# Side-chain replacements in a nanobody against a DUF2750 protein

The target is a DUF2750 domain-containing protein from Bacteroidota, possibly a single domain of it: MIPTFTVPESLHYIVEHHKAFIEKVCAAELVYTLKNEEGYVSSACNLMEDDEGVPYDKMCFWSDKALAESCMVAEWQDCRVDMIPLSTFIESWCIGMSSEGLIAGTEASAEGIGFEIDPLELILELAAQLEHTGKSIQLEKFKDINELVQQIKDILS

The starting nanobody, numbered sequentially along its chain: QVKLQESGGGLVQPGGSLRLSCASSVPLSSLLAMGWYRQAPGKQRELVAGIDNDGDTSYADSVKGRFTISRDDAKNTVFLQMNSLTTEDTAVYYCNALETPGRRLSEYWGQGTQVTVSS

The two are predicted to dock like this:
Amino acid sequence: MIPTFTVPESLHYIVEHHKAFIEKVCAAELVYTLKNEEGYVSSACNLMEDDEGVPYDKMCFWSDKALAESCMVAEWQDCRVDMIPLSTFIESWCIGMSSEGLIAGTEASAEGIGFEIDPLELILELAAQLEHTGKSIQLEKFKDINELVQQIKDILS
Amino acid sequence: QVKLQESGGGLVQPGGSLRLSCASSVPLSSLLAMGWYRQAPGKQRELVAGIDNDGDTSYADSVKGRFTISRDDAKNTVFLQMNSLTTEDTAVYYCNALETPGRRLSEYWGQGTQVTVSS
């Protein structure tokens, strides 16, 4: 269970924390998530609903192991942190989440619900940050990050 | 596309008051939240105050008790009442809005309005 915090300071905080997530994940080239004996954890979105008013499901990610550990409370108390290389996060996790209709949640904490973003849009943000900092990543399924970005832009257009 | 237009900035003496306005091109009810940020020369932009669609408010510690954010849904306008101003409040103040178009939380920014607190 992600604790509730005061609104609207918490809404603006989730945006600011997400911006930091992008920077930190690209710098470290690592993403953290939570899993238990049944697999990787998910929850309902707080901010996003489908056309029928049903919240999308999301999977949660962190830039910092300790931040992820702070969320191991209530129904998540028996989880453990798992680490995902950034290239695997982009090519496997974000793409897979998109095909399943899942949302990516970033930087949830004891004080807030975290940011919620379409996983294809998240790839675009990560790619833009990598370019901004002059970093490259090696992909297995795509020639390079630019090819993936172009395909995503075609899908989203 | 959400457009935001700030007004009400200017020069004021320490201890004085100013009221900033931010007009939105869309109904405030269509937004998740609106807020005010400020940026002083050479400093990072900081969140000052926020107000959500339900009318709940929050404030940075540095302005608590002195600043009040409010909204007028009929005019699509958010206000920041700034009292007991000090030179530390000198900054460009930016209006901000949050929206979820589709499956993404998005930010929109105004152009900013200068507030200068000087004797």

All structures and binding outcomes here are computed predictions, not measurements.

## Step 1: G102R

Would swapping the parent, our best design so far, for the G102R variant improve binding?

Prediction: No, it's a lateral change. G102 in CDR3 has no consistent contact, and arginine only grazes target L156. Binder R104 and L105 gain packing while binder R103 loses a hydrogen bond, which may even out. The parent stays.

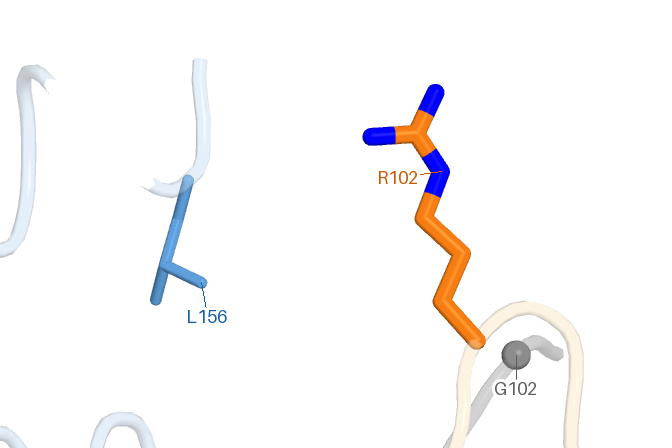
G102R beside target L156, with the old side chain gray, the new one orange and target residues blue. Only one of the repeated predictions is pictured each time, with dashes for its possible hydrogen bonds; the discussion ignores those that don't recur across predictions.

## Step 2: L32E+G50D+S58N

Would L32E+G50D+S58N hurt how this binder sticks to the target?

Prediction: No, it should help. The pose shifts, and two CDR2 positions take hold. D50 hydrogen-bonds to target S10 and packs against H12, which glycine only brushed. N58 rests on target S10 and Y13, whereas serine just reached P8. In CDR1, E32 grazes target L11 as leucine did.

Polar side chains plausibly suit this polar patch, but the three replacements share the credit. All carry forward.

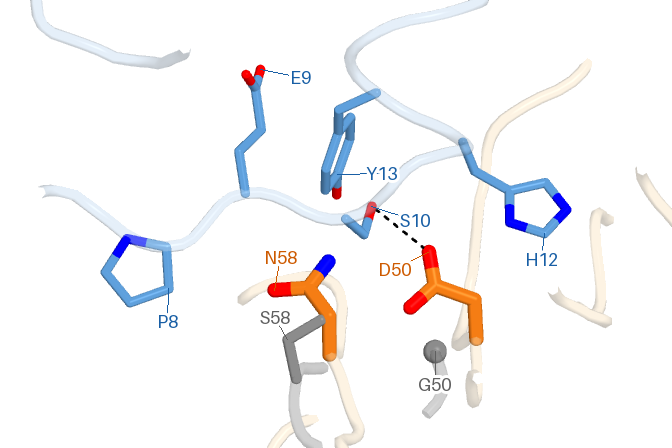
S58N and G50D with target P8, E9, S10, H12 and Y13.

## Step 3: T100I

Does T100I make this binder stickier?

Prediction: Yes, stickier. In CDR3, threonine lies against target F115, while isoleucine settles on target L47 and M48. Exchanging a hydroxyl for more hydrocarbon probably suits these greasy loop residues, even though binder N58 and R103 lose some contacts. I100 joins the parent.

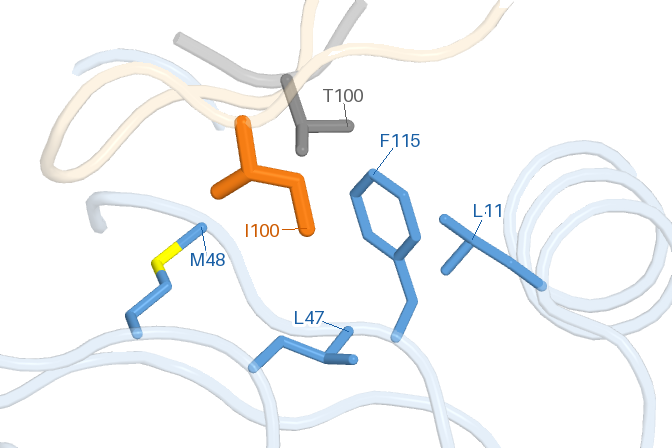
T100I with target L11, L47, M48 and F115.

## Step 4: L98R

Would the L98R variant bind better than the parent?

Prediction: No, it's a major setback. L98 in CDR3 nestles against L11, H12 and V15 on a target helix. With arginine, no reliable binding arrangement emerges. A long, charged side chain likely fits poorly against this largely nonpolar patch, and we keep leucine.

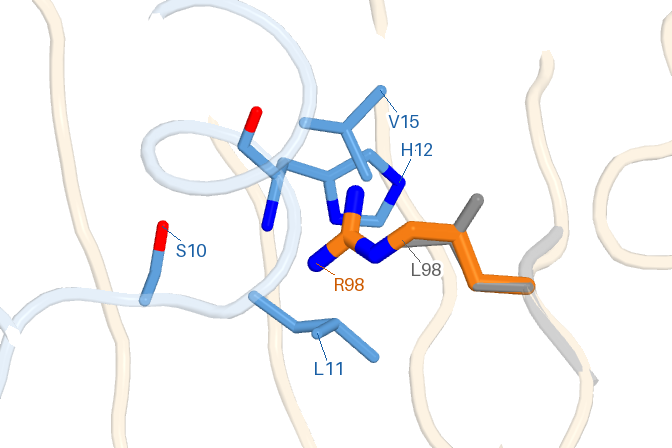
L98R, laid onto the parent's pose, with target S10, L11, H12 and V15.

## Step 5: G102R

Would G102R hurt binding in the current parent?

Prediction: Yes, it's expected to hurt. Glycine now brushes target M48, and arginine finds no lasting partner. Binder I100 loses its packing on target M48, and binder R103 loses target I103. The replacement may unsettle its neighbors in the loop, so glycine stays.

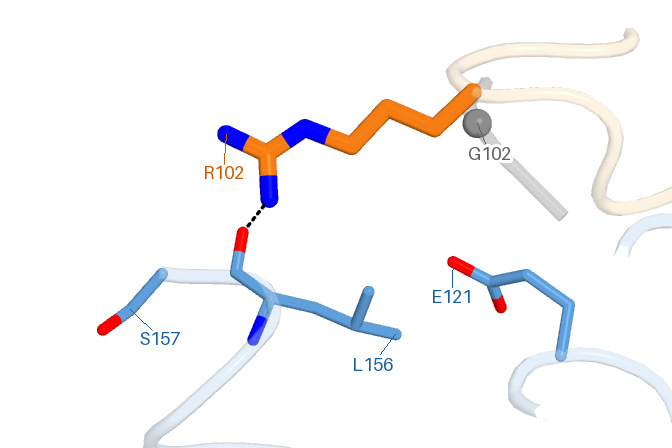
G102R, with the old binder laid onto the new pose, near target E121, L156 and S157.

## Step 6: L105F

Does L105F give the binder a firmer hold?

Prediction: Yes, firmer. Leucine at this CDR3 position packs against target L11, V15 and F115, and phenylalanine keeps only the last two. Its broad ring may fit the valine and the target's own ring more snugly, making up for the lost partner. F105 carries forward.

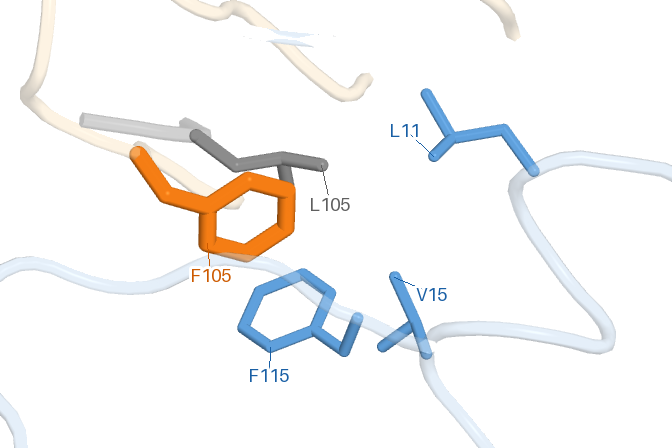
L105F with target L11, V15 and F115.

## Step 7: G102R

With F105 in place, would G102R improve on the parent?

Prediction: No, it's a setback. Glycine lightly touches target M48 and E49, while arginine packs against target D51 and forms a salt bridge with it. These contacts don't explain the decline. Glycine's backbone freedom may be worth more than the added charge pair, and the parent is unchanged.

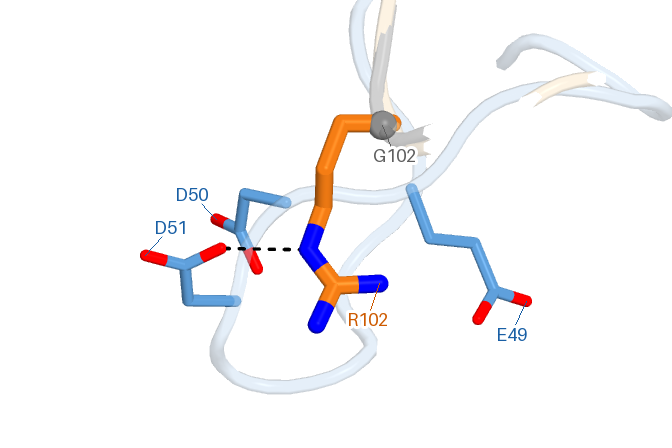
G102R with target E49, D50 and D51.

## Step 8: L98A

Would L98A weaken the binder's grip?

Prediction: Yes, severely. Of leucine's target partners L11, H12 and V15, alanine reaches only L11. The pose shifts, with binder framework residues Y37 and L47 losing target E16 and H12, respectively.

Together with L98R, this suggests that the position needs both bulk and nonpolar character. L98 stays.

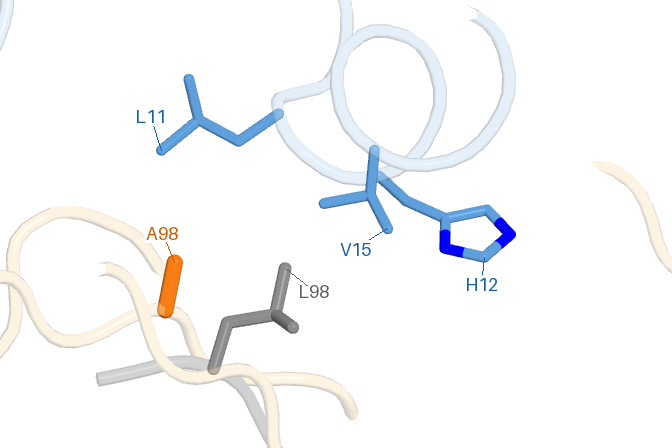
L98A with target L11, H12 and V15.

## Step 9: F105S

Does F105S make this binder stickier?

Prediction: No, far less sticky. Phenylalanine covers target V15 and F115, but serine only skims F115. Binder E107 also ends up near the similarly charged target E16. The order of phenylalanine, then leucine, then serine suggests that this site rewards a large hydrophobic surface. We keep F105.

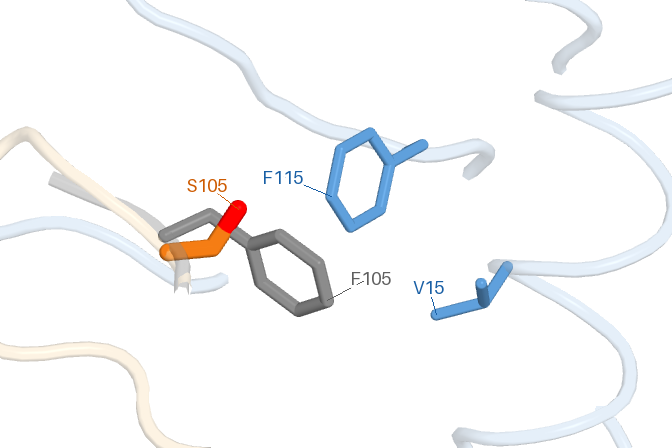
F105S with target V15 and F115.

## Step 10: E32L

Would returning to leucine with E32L improve binding?

Prediction: No, it's a step backward. Leucine packs against target L11, which glutamate only grazes, so the contacts don't account for the loss. Still, this isolates one replacement from step 2 and shows that glutamate is favored in the current parent. E32 remains.

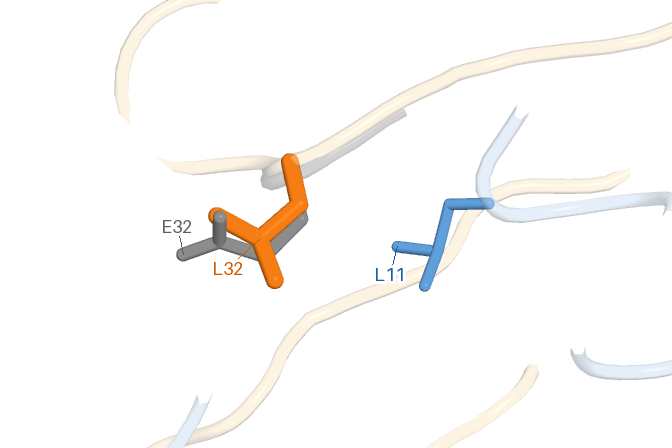
E32L with target L11.

## Step 11: D50P+N96D+R104Y

Would D50P+N96D+R104Y hurt binding?

Prediction: No, likely no real effect. P50 gives up the hydrogen bond to target S10 but packs on H12 and Y13. In CDR3, D96 preserves asparagine's hydrogen bond to target H12. Y104 lies against target D118 and E121 without arginine's salt bridge to E121.

Gains and losses may cancel, so we can't call any one replacement neutral. None is kept.

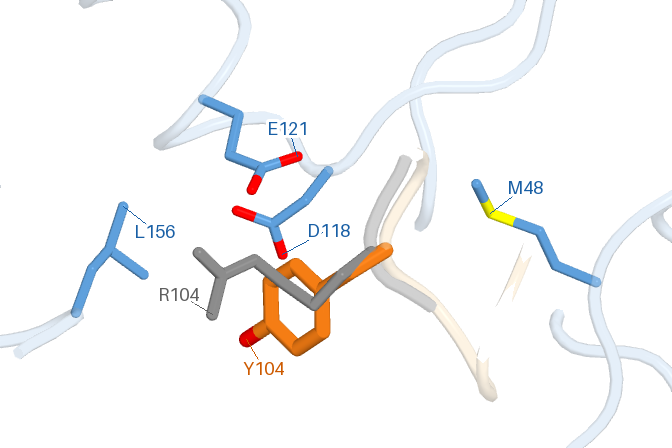
R104Y with target M48, D118, E121 and L156.

## Step 12: R103I

Does R103I make the binder cling more tightly?

Prediction: No, less tightly. This CDR3 arginine packs on target Y56 and I103, hydrogen-bonds to the backbone of target G101 and L102, and forms a salt bridge with target D118. Isoleucine offers only packing, against target M48 and Y56. Losing the polar network probably explains the drop, and R103 stays.

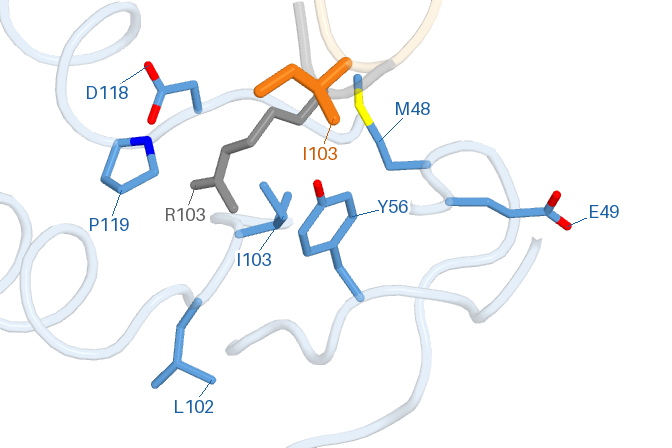
R103I with target M48, E49, Y56, L102, I103, D118 and P119.

## Step 13: G35D+Y59H+G102P

Would the G35D+Y59H+G102P variant outperform the parent?

Prediction: No, it falls far behind. In the parent, G35 in CDR1 lightly touches target H12, Y59 in CDR2 brushes target Y13, and G102 skims target M48 and E49. The variant has no dependable pose. Aspartate could crowd the interface, or proline could constrain CDR3, but we can't separate the three effects. All are dropped.

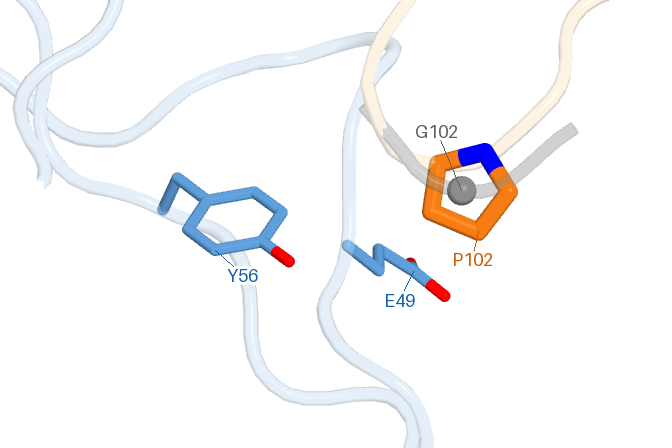
G102P with target E49 and Y56.

## Step 14: G35R

Would G35R alone hurt how the binder sticks?

Prediction: Yes, badly. Glycine sits just within reach of target H12, and with arginine the complex cannot be placed with confidence. Both variants that add a side chain here fare poorly, suggesting little spare room, although both also add charge. G35 stays.

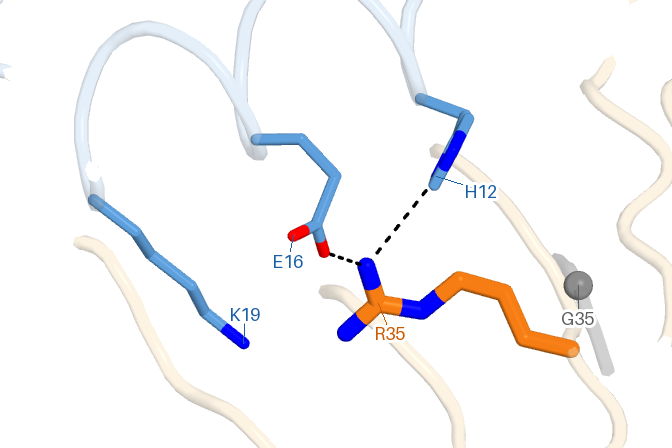
G35R with target H12, E16 and K19.

## Step 15: N96I

Does N96I make this binder stickier?

Prediction: No, much less sticky. Asparagine hydrogen-bonds to target H12, whereas isoleucine makes no sustained contact. A new hydrogen bond from binder D50 to H12 doesn't rescue it. Since D96 preserved the bond in the lateral change of step 11, this position probably needs a small polar partner for the histidine. We keep N96.

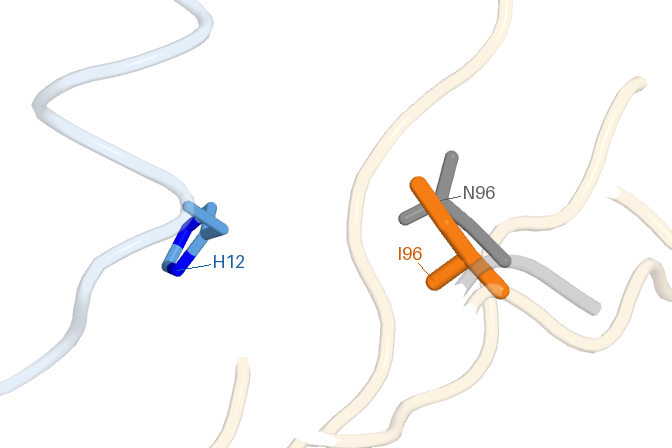
N96I with target H12.

## Step 16: S106Y

Would swapping the parent for the S106Y variant improve binding?

Prediction: Yes, an improvement. Neither serine nor tyrosine at this CDR3 position makes steady contact with the target, though binder I100 gains packing on target L47. That contact also appears in weaker variants, so it is not a sufficient explanation. Tyrosine may support the loop's shape. Y106 joins the parent.

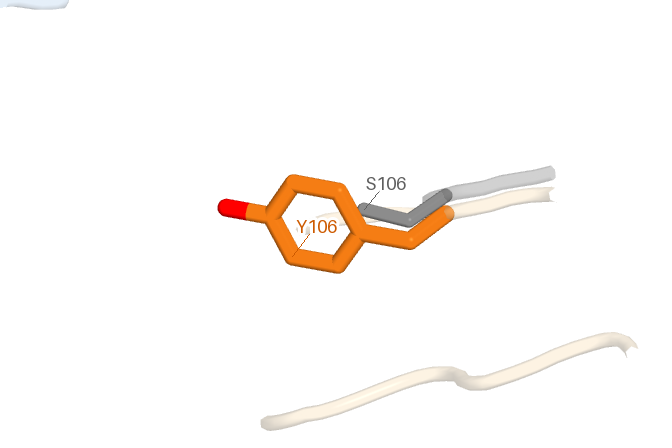
S106Y, with no target residue close enough to be drawn.

## Step 17: I100Y

Would I100Y loosen the binder's hold?

Prediction: Yes, it's expected to. Tyrosine retains isoleucine's packing on target L47 and M48, adds L11 and hydrogen-bonds to the backbone of target E116. Binder E32, however, loses its contact with L11. The ring may crowd this corner, but the contacts give no clear cause. I100 stays.

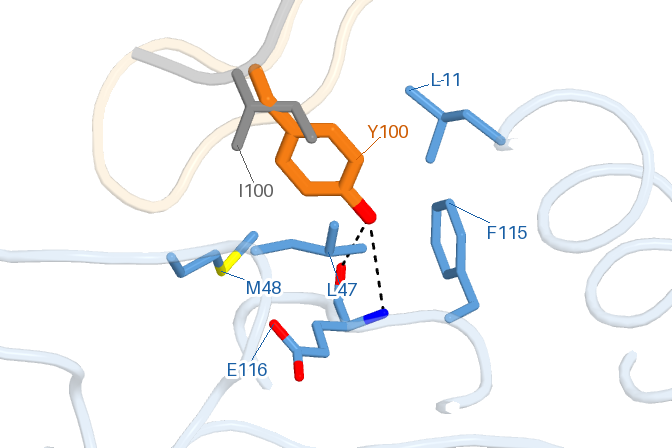
I100Y with target L11, L47, M48, F115 and E116.

## The resulting design

The best design overall carries L32E+G50D+S58N+T100I+L105F+S106Y. It is predicted to bind far better than the starting nanobody, with a confidently modelled interface.

Its sequence is: QVKLQESGGGLVQPGGSLRLSCASSVPLSSLEAMGWYRQAPGKQRELVADIDNDGDTNYADSVKGRFTISRDDAKNTVFLQMNSLTTEDTAVYYCNALEIPGRRFYEYWGQGTQVTVSS

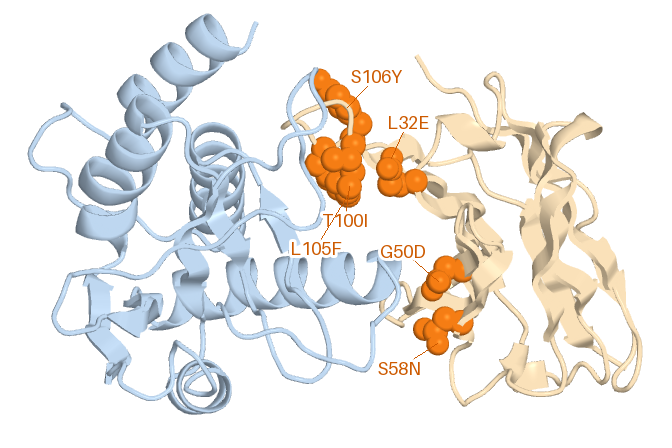
The whole final complex, with the target pale blue, the binder pale orange and side chains that differ from the start as orange spheres.

## What this target wants from a binder

The predictions favor well-fitted hydrophobic side chains at three CDR3 positions: leucine at 98 against target L11 and H12, phenylalanine at 105 against target V15 and F115, and isoleucine at 100 against target L47 and M48.

They also favor specific polar partners, especially binder N96 for target H12 and binder R103 for target D118 and the nearby backbone. Binder D50 and N58 meet the patch around target S10, though neither is tested alone. Framework Y37 and L47 support the hold on the target helix, while binder R104 and E107 pair with target E121 and K19. Binder E32 and Y106 are preferred for reasons the contacts leave open.

The predictions argue against shrinking binder positions 98 or 105, putting charge at 98 or tyrosine at 100, and replacing N96 or R103 with a hydrophobic residue. Glycine is best left at 35 and 102. Added contacts alone are a poor guide, since several variants gain them and are still predicted to bind less well.